Student: The target is the auto-transporter adhesin head GIN domain-containing protein from Rhodococcus: MKSAPAHARRKACRTAHDVQTRLATGAKTVILDSPPETTIELRDLPDGLTLRVEGSSRVQITDTTDRPEKRAPAIVITGAAHAQLFGHTRAHAYTTATVDAFDRTRVTAHNRASISAVDHALVLAGESTTVYAYDHAAVHAHDDAQVHATDDTRIVLHGNAHAAAARGVTIFGPARANVTVAAR

The starting minibinder is: QFSSVYPPGFRLNLRENMRQIMANPRKLEELVAYFRQNRQVLEKLVEYVEKKYGDDPELMRMIEELVRRVR

A model of the two together, with the target as the first chain:
Amino acid sequence: MKSAPAHARRKACRTAHDVQTRLATGAKTVILDSPPETTIELRDLPDGLTLRVEGSSRVQITDTTDRPEKRAPAIVITGAAHAQLFGHTRAHAYTTATVDAFDRTRVTAHNRASISAVDHALVLAGESTTVYAYDHAAVHAHDDAQVHATDDTRIVLHGNAHAAAARGVTIFGPARANVTVAAR
Amino acid sequence: QFSSVYPPGFRLNLRENMRQIMANPRKLEELVAYFRQNRQVLEKLVEYVEKKYGDDPELMRMIEELVRRVR
Repeated sequence: MKSAPAHARRKACRTAHDVQTRLATGAKTVILDSPPETTIELRDLPDGLTLRVEGSSRVQITDTTDRPEKRAPAIVITGAAHAQLFGHTRAHAYTTATVDAFDRTRVTAHNRASISAVDHALVLAGESTTVYAYDHAAVHAHDDAQVHATDDTRIVLHGNAHAAAARGVTIFGPARANVTVAAR
Repeated sequence: QFSSVYPPGFRLNLRENMRQIMANPRKLEELVAYFRQNRQVLEKLVEYVEKKYGDDPELMRMIEELVRRVR
């Protein structure tokens, strides 16, 4: 005779309070699927946490500590969610997520995600993603990624990736010929 | 269609995008509401404009008006 539990249920958080409650209980995985009318602010998430931001959630994430990736929280922005990243935050973007990356944040973009990178943000972009790079942002693009760059940005192109770049943008990489000059 | 007034490429044509927003009350109201919920993003935009477009009095005036309305 035996009966293992049929499943482990995970309920998505709908508010900042829900997230704080889950963190206070020591949860190692938090799923946020909140109404898009309210932006949820998250700050200095604990080592080892997995955060998934799903649906059409809107979130601001700040990480004030520059941690090695192994110790940083694993942050996934997916669905049609929108995230704004500050400090040293690292995240992965999937499906049709939109991410605004500031400061010295890092984003790895997949699927058809759309990224805006400013300050000194770094983006690794693959598949069919789109990146808009400003200020001193850096982009490493591969697969069929599309990059729009201005200011003093640095773009490395691989595969079939393409950049529309204003004067002053630095383009490197084996696909560096895949460039269209953009007016500023 | 959540961020249609402030899309990822907004800064590529910043002056023109600001002109269109400032001339359209519905779009201006939407942008103000967005920044009221995303004040750090507005701060980053102001820093960027001051750094890259500090010598553009029209754009500076439009940004100052936007800040005033958000507050």

Tutor: All structures and binding effects here are model predictions, so experiments might show something different.

Student: After V41Y, does the binder hold the target more or less avidly?

Tutor: Far less avidly, the predictions suggest. Val41, in binder helix 3, packs against the target's Gln84 and Phe102. With tyrosine, no reliable bound arrangement emerges, perhaps because the ring is too large for that space.

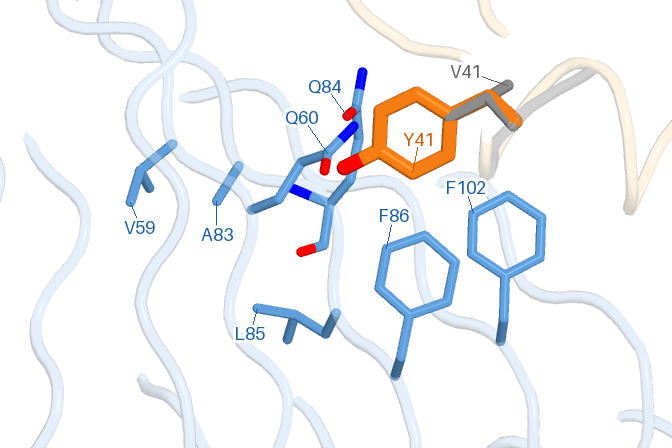
V41Y overlaid on the earlier pose near target Gln84, Phe86 and Phe102, with the old side chain gray, the new one orange and target residues blue. The close-ups each come from a single predicted structure, whose polar contacts are dashed; the description keeps to bonds found in a majority of the models.

Student: After N38R and Q40L together, how well does it bind?

Tutor: Probably better, and this variant becomes the incumbent. In a binder loop, Asn38 hydrogen-bonds to target Thr39 and Gln84; arginine keeps only the Thr39 bond and sits near the target's like-charged Arg58. In helix 3, Leu40 lies against target Phe86 as glutamine did, and is plausibly a better hydrophobic partner. Binder Pro8 also gains contact with target Thr98. Neither mutation can take the credit alone.

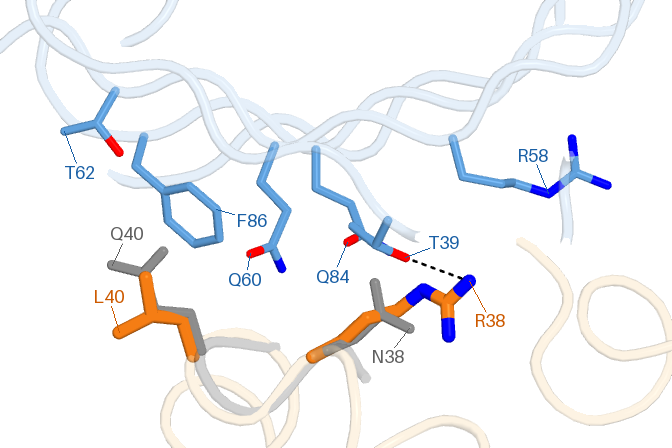
N38R and Q40L with target Thr39, Arg58, Gln84 and Phe86.

Student: Is R11Y bad news for binding?

Tutor: No, predicted binding rises, and Tyr11 joins Arg38 and Leu40 in the incumbent. Both side chains at this loop position rest on target Val118 and Tyr134, but a ring may fit them better. Binder Arg38 now also packs against target Thr39, while Pro8 loses its Thr98 contact and its backbone hydrogen bond to Tyr134.

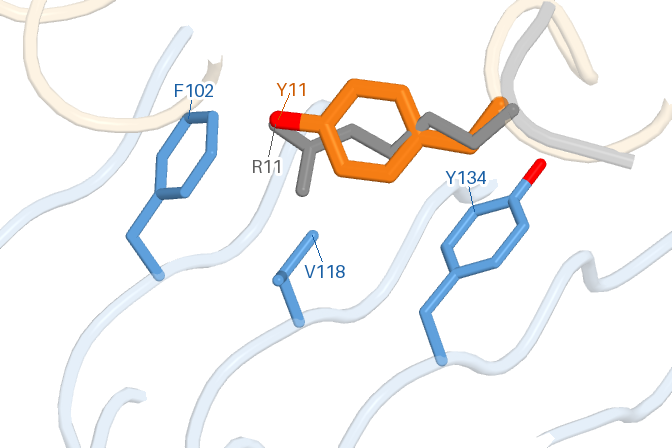
R11Y beside target Val118 and Tyr134.

Student: What would you expect Y11F to do to binding strength?

Tutor: Probably weaken it greatly. Phenylalanine still meets target Val118 and Tyr134, though binder Leu12 loses touch with His148. Tyrosine and arginine both have polar tips, which may matter here, but the contacts show no hydrogen bond from the hydroxyl and don't explain so large a drop.

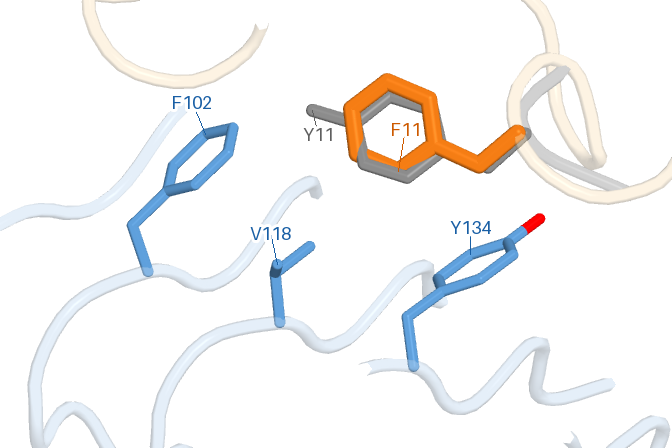
Y11F beside target Val118 and Tyr134.

Student: Does L12V make binding more or less avid?

Tutor: Less avid, by prediction. Leu12, in the binder's loop, spans target Tyr132, Tyr134 and His148. Valine keeps both tyrosines but seems too short to reach the histidine.

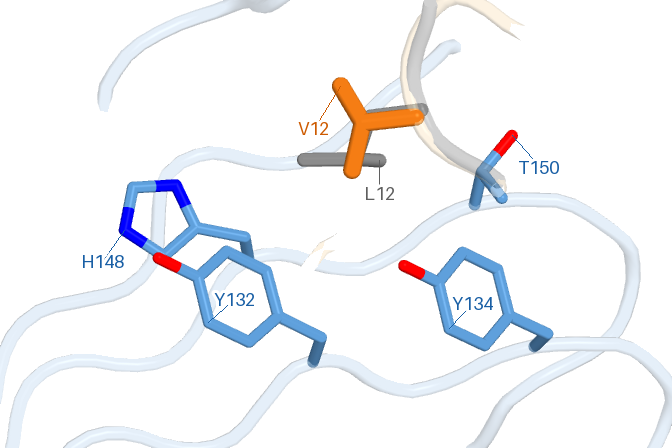
L12V with target Tyr132, Tyr134 and His148.

Student: How well does the F2Y variant bind?

Tutor: Probably about as well as the incumbent, which stays. Either ring at this loop position only grazes target Arg58, so the hydroxyl seems to add little. Binder Arg38 stops packing against target Thr39, at no evident cost.

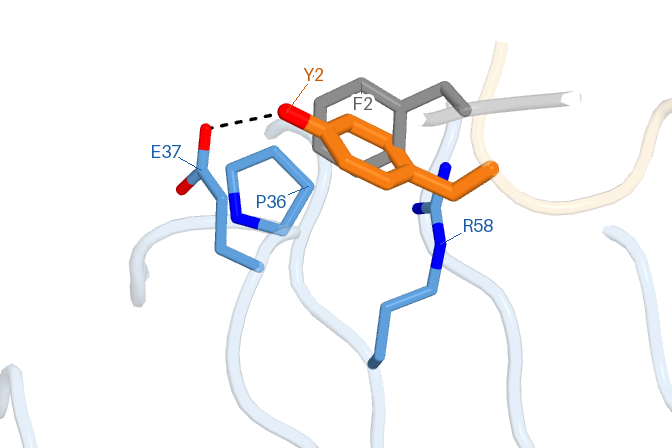
F2Y near target Glu37 and Arg58.

Student: Does Q37Y hurt?

Tutor: Yes, predicted binding suffers. Gln37, in binder helix 2, hydrogen-bonds to the backbone of target Glu37. Tyrosine gives that up and merely brushes Thr39, and binder Arg38 loses its packing on Thr39. The flexible amide likely reaches the backbone more easily than a stiff ring can.

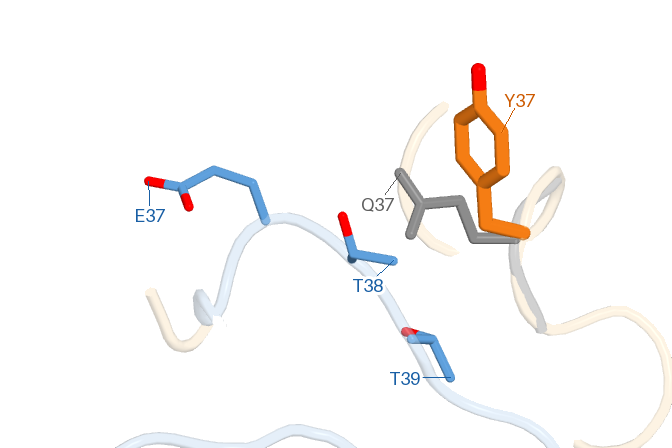
Q37Y with target Glu37, Thr38 and Thr39.

Student: What should I expect from Y48G?

Tutor: Probably much weaker binding. Tyr48, in binder helix 3, lies against target Tyr134 and Asp151 and hydrogen-bonds to the aspartate. With glycine, the prediction settles on no convincing complex. Glycine offers neither contact and may also loosen the helix.

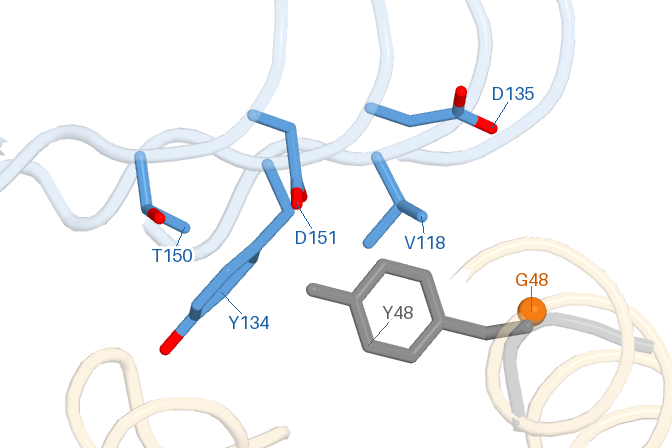
Y48G overlaid on the earlier pose near target Tyr134 and Asp151.

Student: With F10Y and Y34N together, is binding more or less avid?

Tutor: Far less avid, according to the model. At loop position 10, either ring scarcely meets target Tyr134. In helix 2, binder Tyr34 hydrogen-bonds to target Gln84, whereas the shorter asparagine only skims Arg58. Binder Leu12 also loses His148. The missing hydrogen bond is a plausible cause, but the two mutations can't be separated.

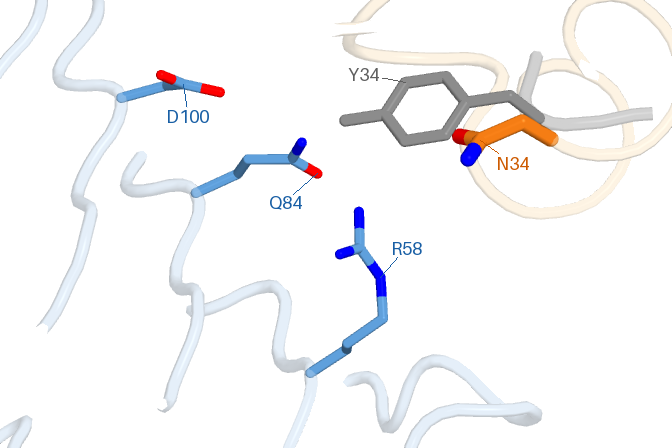
Y34N with target Arg58, Gln84 and Asp100.

Student: How well does it bind after P8L?

Tutor: Probably less well. Pro8, in the binder's loop, rests on target Tyr132. Leucine keeps that contact and adds Ser114 and Ile115, yet binder Leu12 loses His148. Proline's rigidity may hold the loop in a shape worth more than the extra contacts.

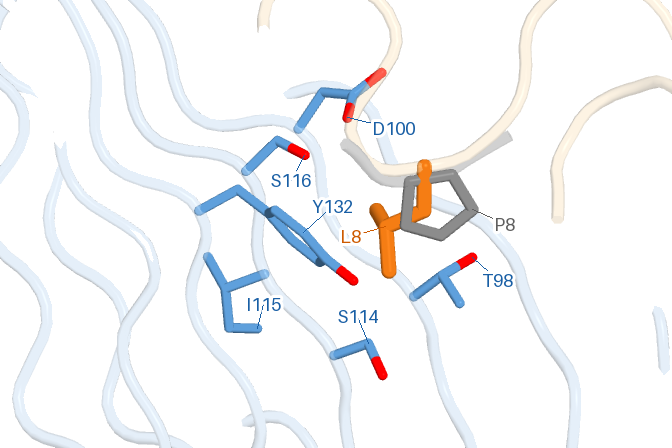
P8L with target Ser114, Ile115 and Tyr132.

Student: Is Y48S bad news?

Tutor: Yes, predicted binding suffers badly, and no dependable pose emerges. Serine has a hydroxyl, but presumably can't reach target Asp151 or cover Tyr134 as binder Tyr48 does. Together with glycine, this suggests the position needs the ring's size and reach.

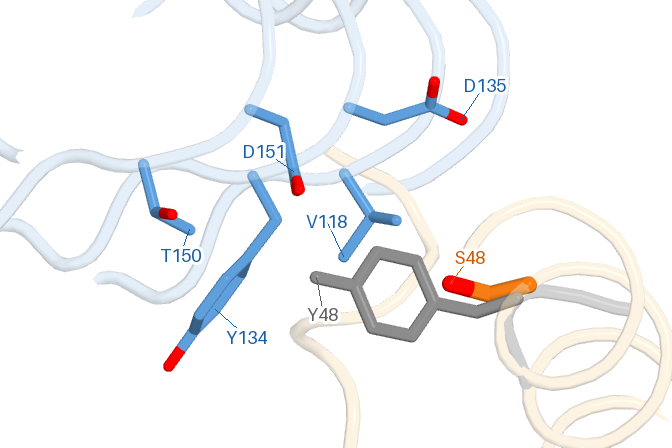
Y48S overlaid on the earlier pose near target Tyr134 and Asp151.

Student: What would Q1A do to binding strength, if anything?

Tutor: Probably nothing, so the incumbent stands. Neither glutamine nor alanine makes lasting contact with the target from the binder's N-terminus.

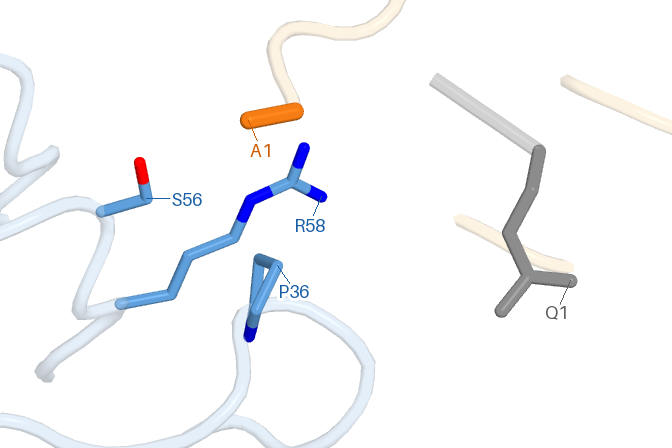
Q1A near target Pro36, Ser56 and Arg58, with the old binder overlaid on the new pose.

Student: After R38Y, is the binder more or less avid?

Tutor: Much less avid, in the prediction. Binder Arg38 packs against and hydrogen-bonds to target Thr39. Tyrosine does both, adds a hydrogen bond to Arg58 and presses against Gln60 and Gln84. Those contacts don't explain the drop, and they show that a larger footprint need not mean a better design.

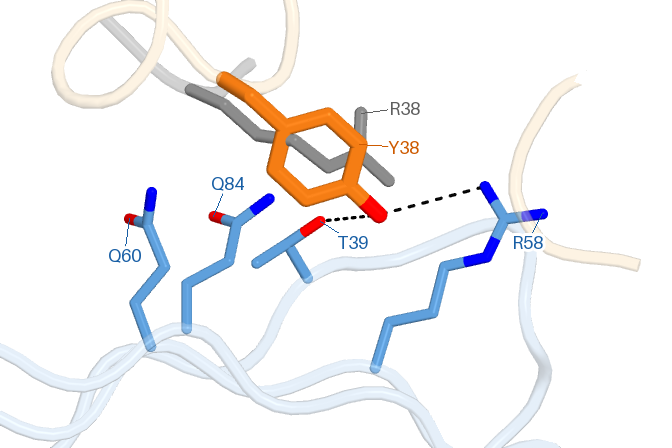
R38Y with target Thr39, Arg58, Gln60 and Gln84.

Student: How well does it bind with both L12E and R38N?

Tutor: Probably far less well. Binder Glu12 makes a backbone hydrogen bond to target Tyr134 but gives up leucine's packing on Tyr132, Tyr134 and His148; a carboxylate likely suits those rings poorly. Binder Asn38 hydrogen-bonds to target Thr39 and Gln60 but lacks arginine's packing on Thr39. Either mutation, or both, could be responsible.

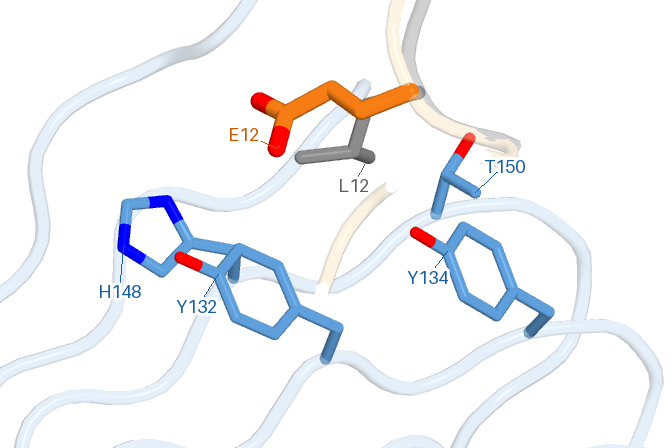
L12E with target Tyr132, Tyr134 and His148.

Student: Is pairing R38A with K51M bad for binding?

Tutor: Yes, binding is predicted to fall sharply. Binder Ala38 loses both interactions with target Thr39 and hardly reaches Gln60 and Gln84. In helix 3, uncharged methionine can't keep Lys51's salt bridge to target Asp135. Both losses could matter, and their shares are unknown.

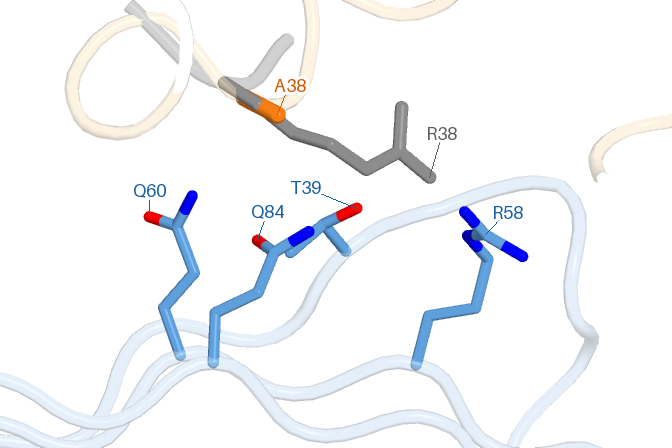
R38A with target Thr39, Gln60 and Gln84.

Student: What do you expect Q1H to do to binding?

Tutor: Probably nothing. Histidine settles against target His82, where glutamine had no stable partner, but a contact from a presumably mobile chain end seems worth little. The incumbent stays.

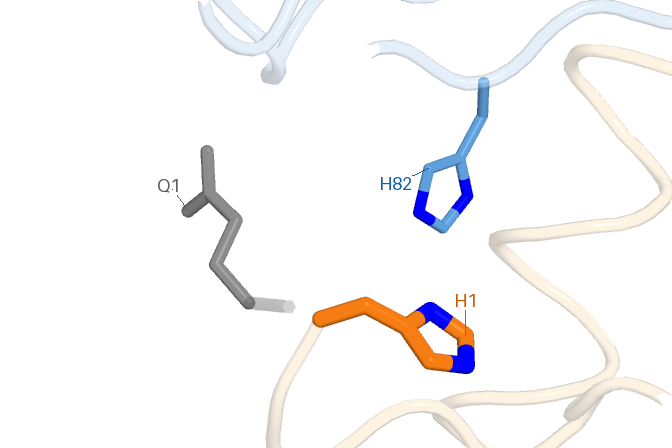
Q1H beside target His82, with the old binder overlaid on the new pose.

Student: Which design comes out best overall?

Tutor: The one carrying R11Y, N38R and Q40L, which has a confidently modelled interface and is predicted to bind better than the start: QFSSVYPPGFYLNLRENMRQIMANPRKLEELVAYFRQRRLVLEKLVEYVEKKYGDDPELMRMIEELVRRVR

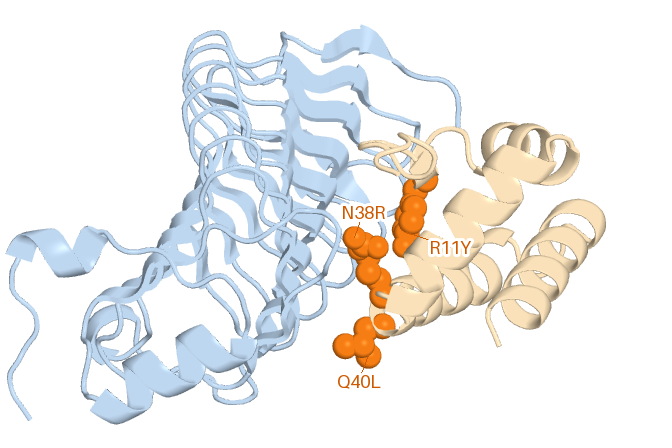
The final complex, with the target pale blue, the binder pale orange and side chains that differ from the start as orange spheres.

Student: So what does this target want from a binder?

Tutor: The predictions favor covering the target's Val118, Tyr132, Tyr134 and His148 with a loop bearing rigid Pro8, Tyr11 with its hydroxyl, and Leu12 with its full hydrophobic reach. In helix 3, they favor compact Val41 by target Gln84 and large Tyr48 against Tyr134 and Asp151. Binder Leu40 against Phe86 and Arg38 at Thr39 help as a pair. Binder Gln37 supplies a hydrogen bond to the target's backbone, and Tyr34 one to Gln84, though Tyr34 is never changed alone.

The best design also meets the target's aspartates with lysines: Lys44 at Asp103 and Asp119, Lys51 at Asp135, and Lys52 at Asp135 and Asp152. No variant isolates their value. Binder positions 1 and 2 tolerate the changes tried.

The predictions argue against tyrosine at 37, 38 or 41, tiny side chains at 48, phenylalanine at 11, a shorter side chain at 12, and trading Pro8 for leucine just to gain contacts.